The target is the beta-lactamase-inhibitor-like PepSY-like domain-containing protein from Chitinophaga.

Target sequence: MKILQIAFALLVSGAFFTPQVKAQEETLLKAERIKADKLPPEVLDAYKKKFPNANLKDIVKLPTKVYKKDWEIEESQQPTGDEEYYNLFLSGDNIQLEALYDRNGNLIRANEVAKNVALPTNTMQYIVKNYKGYLVKKDKVKRLIEPNSINAEWEVTIAKGKDSKRLLFGTDGEFKKEK

Starting minibinder: MSDEMLKELVEMMKELIKNVDSENLEELLIEFYDKAKKVYDKMLISPDFTPEEIEEFKQLLANFVNNTIMYGSKDPEEVKERLEEFLEKLEKLA

A model of the two together, with the target as the first chain:
């Protein structure tokens, strides 16, 4: 599963250079930073409920739909002023989050990077079984959060003295590989 | 609800300490981790816990993993001492 990072409009223009790229770049550059008092109350309530311990750091109002599974945005239509999206940049202790909401407070998707989060139990079981004597030094999880699904990639750093290894695990905590 | 979750963990650890010489100790430690992980996940979305309390529990759980599960001691008295130390800290949170 690819982690969708909802980047700002400039990243889309860099993927495809044609004679029409300048017009598309200008359209995508209509993204606007706004202050919290311009955030719809429904979005304000939604992110506080979903991420109660995260602090709002920045808000980008997106007059066009800006989403892609693979970080490339296919812009076929720009929504008019009635289709508004808000990309919220949230942070907390060891967590960074981008959350894309529509104006009604519906979460479209969020990208989360969290550090030193308690590992899934089966991930712990795998490490105990296959790496006895190592210490778990740190972990990082990247999550793609959508209305009906969460996909995750875990990177766990373990060490035994000077021997250090990085292990990758998937959404259900299943081992993928040693890096 | 918050007090009950942590109190359940306290009671589970007390029972685990009584079984520190079990041949199944590793399994019991992992079962405790599983329950504690579920409590942690609920703390993250609960309005009843401050960020400081959540961080303290996270650190406590990370220490449990390394000092008991991953440490791998076969000496029941050494394990018991580590578990009692963990229990003391957990009781302060509960």
């Amino acid at each position: 599963m690819k982690i969708l990072q909802i980047a700002f409009a400039l990243l889309v223009s860099g993927a495809f250079f044609t004679p029409q790229v300048k017009a598309q770049e200008e359209t995508l550059l209509k993204a606007e930073r706004i202050k919290a008092d311009k955030l719809p109350p429904e979005v304000l309530d939604a992110y506080k409920k979903k991420f109660p311990n995260a602090n709002l750091k920045d808000i980008v109002k997106l007059p066009t739909k800006v989403y892609k599974k693979d970080w490339e945005i296919e812009e076929s239509q720009q929504p008019t002023g009635d289709e508004e999206y808000y990309n919220l940049f949230l942070s907390g202790d060891n967590i960074q989050l981008e959350a894309l909401y529509d104006r009604n407070g519906n979460l479209i998707r969020a990208n989360e990077v969290a550090k030193n989060v308690a590992l899934p139990t089966n991930t712990m079981q795998y490490i105990v079984k296959n790496y006895k004597g190592y210490l778990v030094k740190k972990d990082k999880v990247k999550r793609l959060i959508e209305p009906n699904s969460i996909n995750a990639e875990w990177e766990v750093t373990i060490a035994k003295g000077k021997d250090s290894k990085r292990l990758l695990f998937g959404t259900d905590g299943e081992f993928k590989k040693e890096k | 609800m918050s007090d009950e979750m942590l109190k359940e963990l306290v009671e589970m650890m007390k029972e685990l300490i009584k079984n520190v010489d079990s041949e199944n100790l590793e399994e019991l430690l992992i079962e405790f981790y599983d329950k504690a992980k579920k409590v942690y996940d609920k703390m993250l979305i609960s309005p009843d816990f401050t960020p400081e309390e959540i961080e303290e529990f996270k650190q406590l759980l990370a220490n449990f993993v390394n000092n008991t599960i991953m440490y791998g001691s076969k000496d029941p008295e050494e394990v018991k001492e580590r578990l009692e130390e963990f229990l003391e800290k957990l009781e302060k949170l509960a």

All structures and outcomes here were computed, not measured in experiments.

The first candidate changed the starting binder, the initial reference, by D to A at position 34, I to V at 45 and E to D at 55. D34 had hydrogen-bonded to target T121, I45 had grazed target P52, and E55 had sat near the like-charged target D93. Once these mutations were made, the predicted interaction was undermined. A34 still touched T121 but could not hydrogen-bond, a plausible cost, while V45 remained peripheral and D55 kept the charge repulsion.

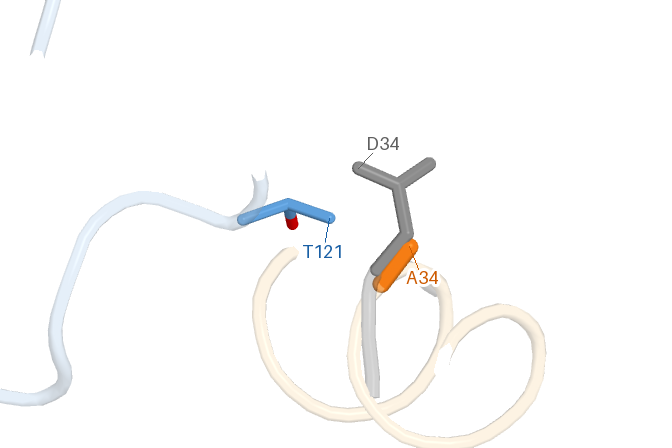
D to A at position 34 beside T121, with the old side chain gray, the new one orange and target residues blue. Dashes in these pictures mark polar contacts in a single prediction; some don't hold up in repeat predictions, and the text doesn't count them.

Next came D to N at position 41, a helix 2 residue without steady target contact. Binding-wise, the variant was predicted to be severely impaired. The model could not place it reliably on the target, and the contacts did not explain why removing this charge mattered.

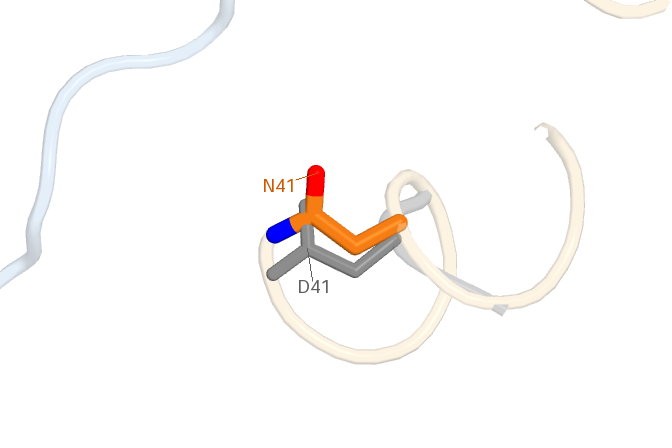
D to N at position 41, overlaid on the reference pose, with no target residue near enough to draw.

The mutation I to M at position 30 replaced a helix 2 residue resting against target Q125. Under this change, predicted affinity hardly moved. The longer, flexible methionine also reached target M124, but that was not enough to displace the reference.

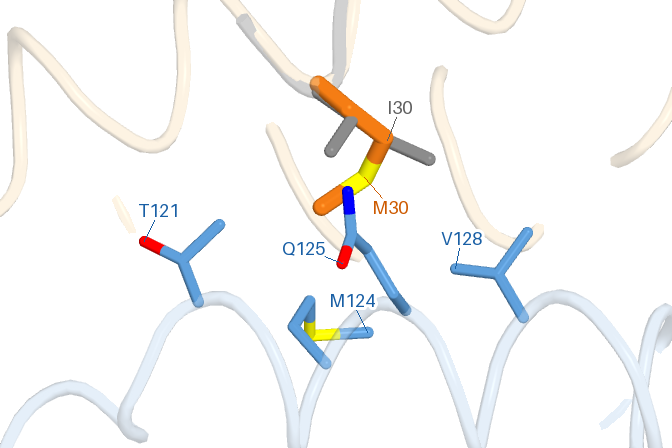
I to M at position 30, with target T121, M124, Q125 and V128.

Another candidate combined D to N at position 41, I to Y at 45 and E to R at 55. Of the old residues, D41 had no steady partner, I45 brushed target P52, and E55 lay near target D93. What these mutations produced was far weaker predicted binding, with no dependable docking arrangement. N41 had done the same alone, so little could be learned about the other two.

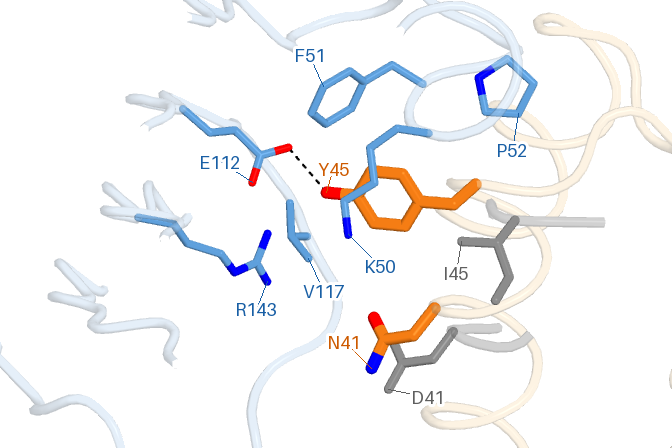
I to Y at position 45 and D to N at 41, with target K50, F51, P52, E112, V117 and R143.

The mutations D to I at position 34, L to V at 44 and N to Y at 66 came together. D34 had hydrogen-bonded to target T121, and the L44 backbone to target N53. N66, in helix 3, had touched target L135 and hydrogen-bonded to the V136 backbone. Once they were made, the modelled interaction was badly undermined and the binder's placement became uncertain. Replacing small polar side chains with bulkier ones may have cost their hydrogen bonds, though no mutation was isolated.

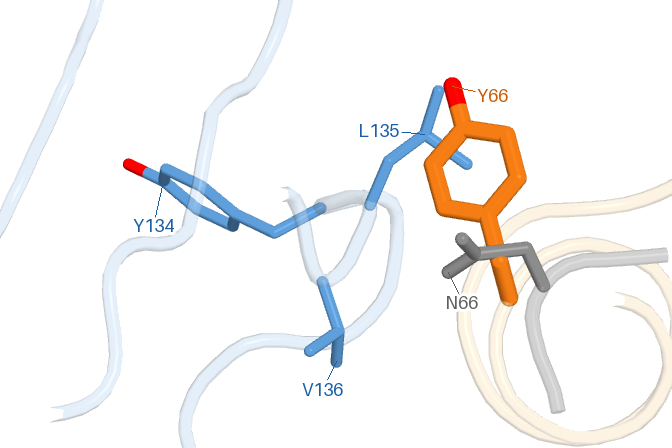
N to Y at position 66, overlaid on the reference pose, with target Y134, L135 and V136.

M to K at position 12, a helix 1 site with no steady target contact, was paired with I to M at 30, beside target Q125. Binding-wise, the variant was predicted to be improved, and it became the reference. M30 again reached target M124, while K12 found no partner. Since M30 alone had been neutral, the gain seemed to need K12, for reasons the contacts did not reveal.

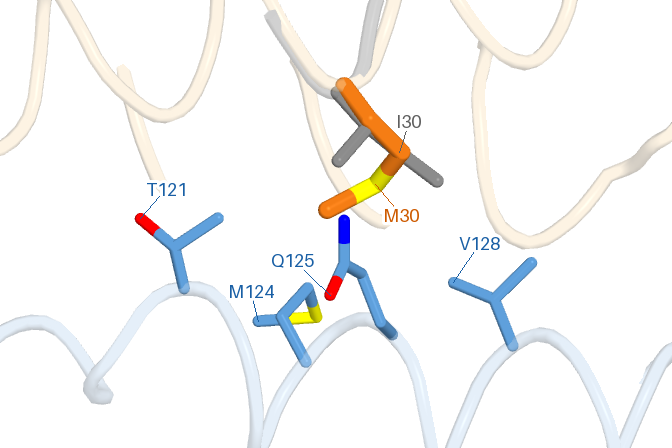
I to M at position 30, alongside target T121, M124, Q125 and V128.

M to L at position 70 altered a helix 3 residue that lay against target I127, V128, Y134 and V136 and shared a backbone hydrogen bond with G133. Under this mutation, predicted affinity moved downward. L70 touched V128, L135 and V136 but lost I127, Y134 and the G133 bond. The shorter, branched leucine probably could not fill this hydrophobic patch as methionine had.

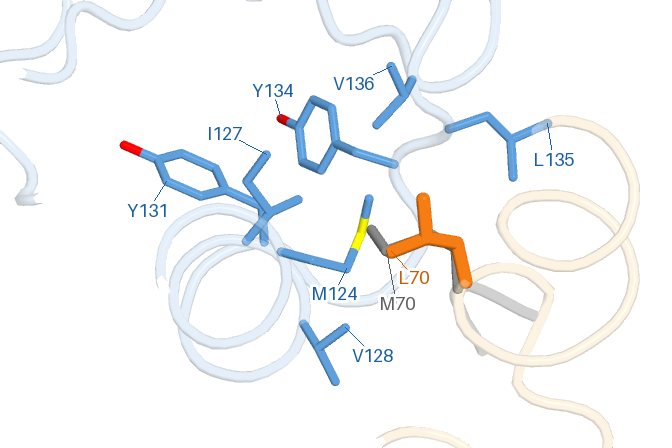
M to L at position 70, with target M124, I127, V128, Y131, Y134, L135 and V136.

Y to R at position 33 replaced a helix 2 ring that leaned on target T121 and M124 and hydrogen-bonded to the L119 backbone. What it produced was much weaker predicted binding, and no reliable complex emerged. A flexible, charged arginine was presumably a poor substitute for a rigid ring that offered both a nonpolar face and a well-placed hydroxyl.

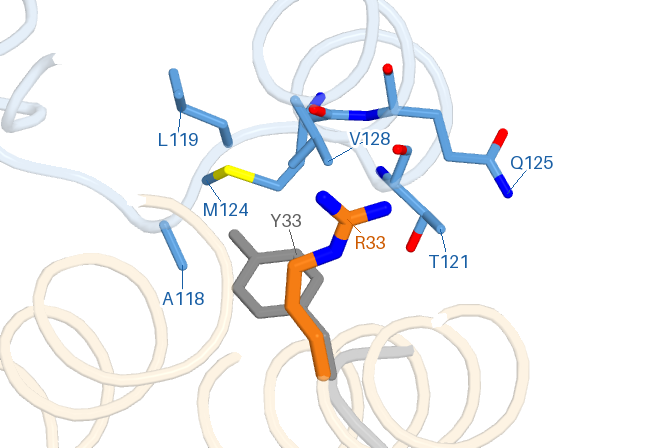
Y to R at position 33, overlaid on the reference pose, with target A118, L119, T121, M124, Q125 and V128.

The following candidate carried Y to L at position 40, K to E at 58 and N to D at 66. Y40 had covered target V117 and A118, K58 had touched target N116, and N66 had engaged target L135 and the V136 backbone. Once these mutations were made, the predicted interaction was sharply undermined, leaving no trustworthy pose. Aspartate cannot donate a hydrogen bond as asparagine does, but the lost ring or the reversed charge could equally have been responsible.

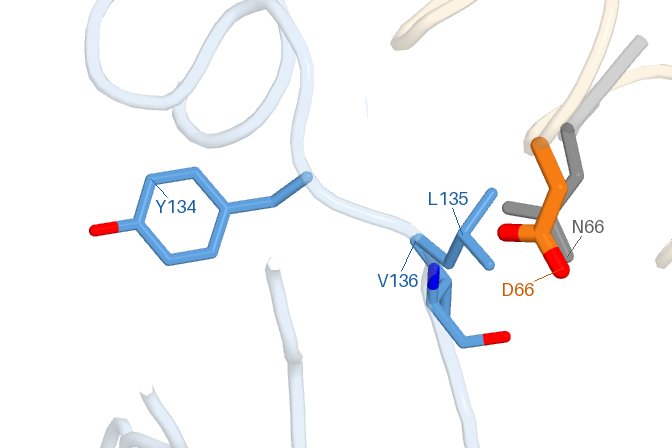
N to D at position 66, overlaid on the reference pose, with target Y134, L135 and V136.

E to R at position 55 was then tried alone, at a helix 3 site that only skimmed target N94. Binding-wise, the variant was improved in the prediction and became the reference. R55 formed a salt bridge with target D93, and binder K58 gained contact with target V117 and A118. Turning a negative charge near D93 into a positive one was the likely benefit.

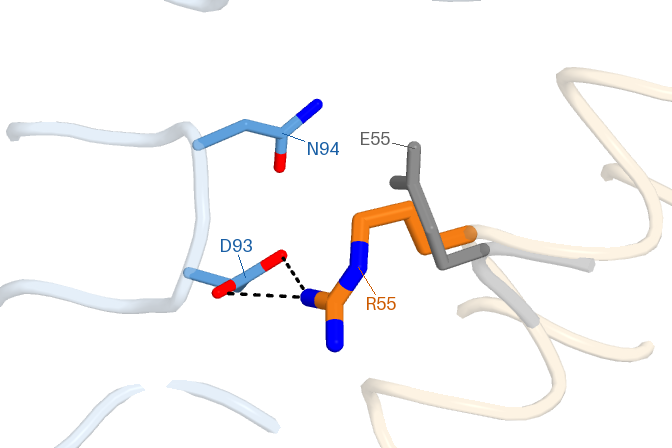
E to R at position 55, with target D93 and N94.

One candidate joined M to I at position 30, R to K at 55 and I to L at 69. M30 had touched target M124 and Q125, R55 had paired with target D93, and I69 had rested on target V128. Under these mutations, predicted affinity stayed about level, and the reference was kept. I30 lost M124 and K55 lost the salt bridge, but the L69 backbone hydrogen-bonded to target K132, and binder M70 reached target Y131. Gains and losses may have cancelled.

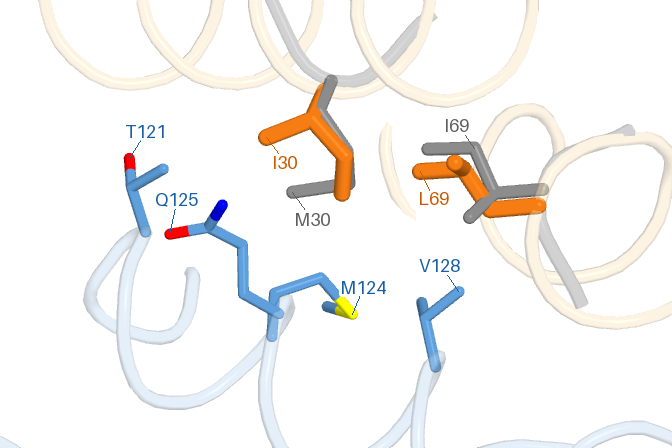
M to I at position 30 and I to L at 69, with target T121, M124, Q125 and V128.

Helix 2 then received E to Q at position 26, D to G at 34 and L to V at 44. E26 had formed a salt bridge with target K132, while D34 and the L44 backbone had hydrogen-bonded to target T121 and N53, respectively. What these mutations produced was weaker predicted binding. V44 kept its backbone bond, but Q26 and G34 lost their polar links. Those losses, perhaps with glycine's tendency to loosen helices, offered a reasonable explanation.

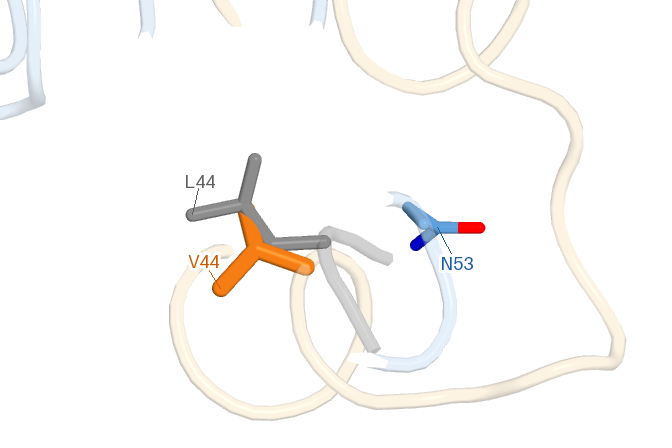
L to V at position 44, with target N53.

I to Y at position 45, which had grazed target P52 and N53, was combined with M to L at 70, in the patch around target I127, V128 and Y134. Once both were made, the computed interaction was undermined. Y45 reached target F51 and hydrogen-bonded to E112, but L70 again lost target I127, Y134 and G133, and binder L44 lost its bond to N53. Leucine's earlier result made it the likelier cause.

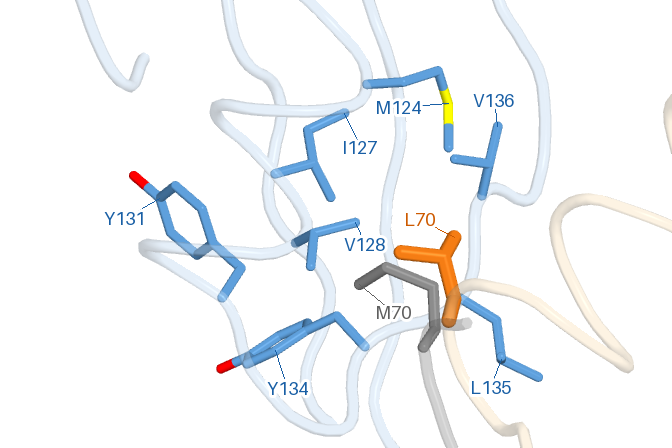
M to L at position 70, among target M124, I127, V128, Y131, Y134, L135 and V136.

In helix 3, K to Y at position 58 accompanied I to L at 69. K58 had lain along target N116, V117 and A118, and I69 against target V128. Binding-wise, the variant was predicted to be improved, and both mutations entered the reference. Y58 covered the same loop, perhaps more snugly with its flat ring. The L69 backbone again bonded to target K132, while binder M30 gained target V128 and M70 gained Y131. Neither mutation could be credited separately.

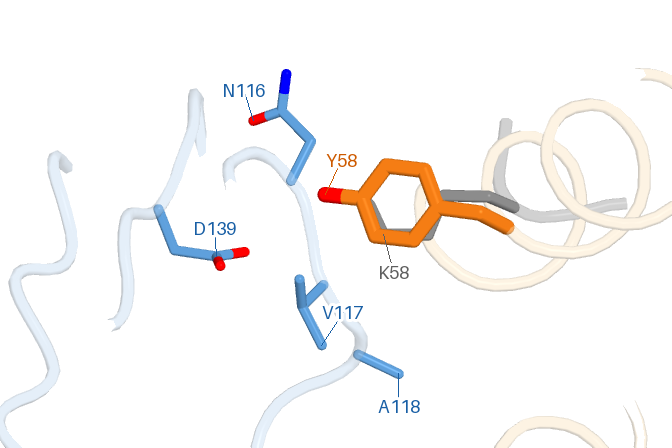
K to Y at position 58, with target N116, V117, A118 and D139.

Around the end of helix 2, a candidate made L to K at position 44, I to Y at 45 and P to G at 47. L44 had bonded to target N53 through its backbone, I45 had brushed target P52, and the loop residue P47 had no steady contact. Under these mutations, predicted affinity moved upward, giving a new reference. K44 kept the N53 bond, hydrogen-bonded to the backbones of target D93 and K115, and lay against I95 and V117. Y45 met target N53, I95 and E112 and hydrogen-bonded to E112 and R143. Long side chains with polar tips seemed to suit this mixed surface, and G47, only just touching the target, may have let them settle.

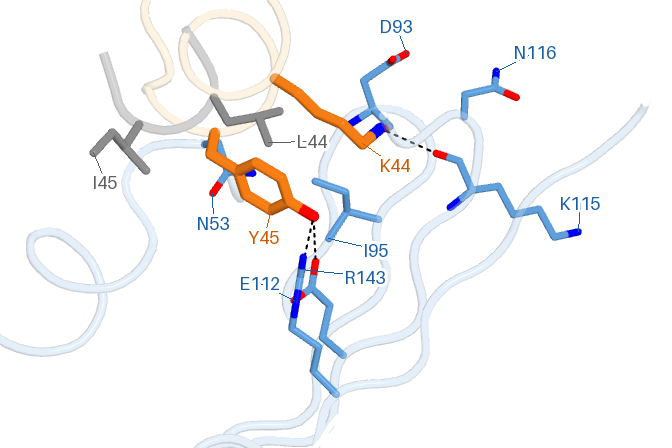
L to K at position 44 and I to Y at 45, with target N53, D93, I95, E112, K115, N116 and R143.

Y to R at position 58 replaced a ring that now touched target N116 and hydrogen-bonded to D139. What it produced was weaker predicted binding. R58 formed a salt bridge with target D93 and bonded to the N116 backbone, but the D139 link disappeared. Binder Y40 also lost its bond to N116, and K44 its contacts with D93 and I95, suggesting that arginine competed with its neighbors for partners.

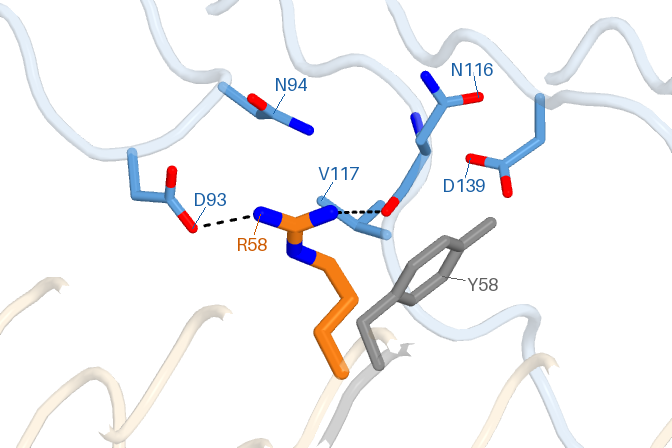
Y to R at position 58, with target D93, N94, N116, V117 and D139.

A further candidate made Y to R at position 40, D to A at 41 and R to K at 55. Y40 had covered target V117 and A118 and bonded to the N116 backbone, D41 had grazed A118, and R55 had paired with target D93. Once these mutations were made, the predicted interaction was severely undermined, and the binder had no convincing placement. K55 had been tolerated in other company, so suspicion fell on positions 40 and 41.

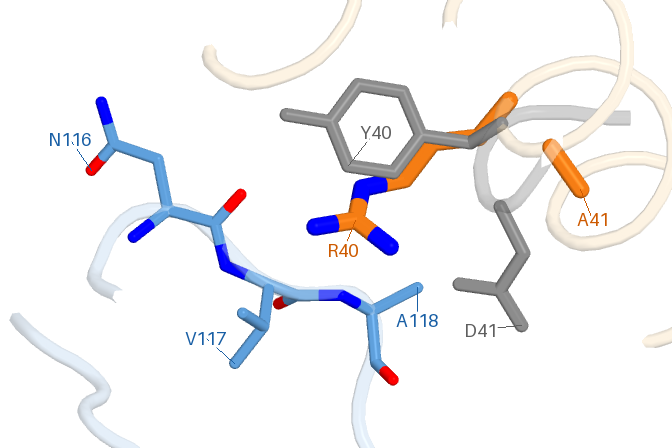
Y to R at position 40 and D to A at 41, overlaid on the reference pose, with target N116, V117 and A118.

The best design carried K12, M30, K44, Y45, G47, R55, Y58 and L69. It was predicted to bind far better than the start, through a confidently modelled interface.

Final sequence: MSDEMLKELVEKMKELIKNVDSENLEELLMEFYDKAKKVYDKMKYSGDFTPEEIREFYQLLANFVNNTLMYGSKDPEEVKERLEEFLEKLEKLA

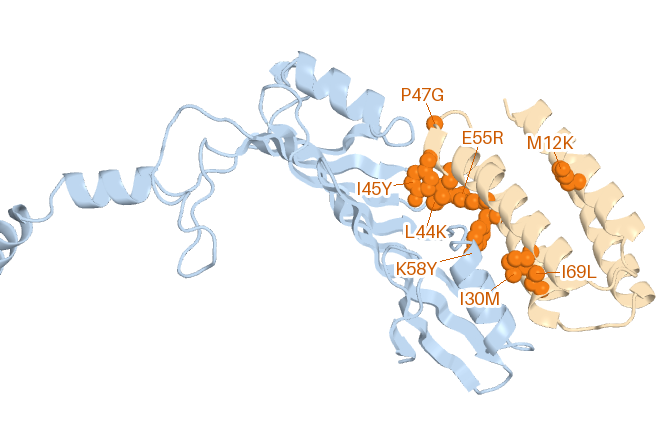
The final complex, with the target pale blue, the binder pale orange and side chains that differ from the start as orange spheres.

The predictions favored a binder with tyrosine at 33 and methionine at 70 against the target helix running from T121 to V128, and arginine at 55 facing target D93. With less certainty, because they changed only in groups, they favored K44 and Y45 on the surface around target I95 and E112, Y40 along target V117 and A118, and E26, D34 and N66 as polar partners for target K132, T121 and V136. At binder position 58, tyrosine was preferred to arginine, while position 30 accepted isoleucine or methionine. The changes to avoid were arginine at 33, leucine at 70, an acidic side chain at 55, and loss of D41, which mattered despite scarcely meeting the target.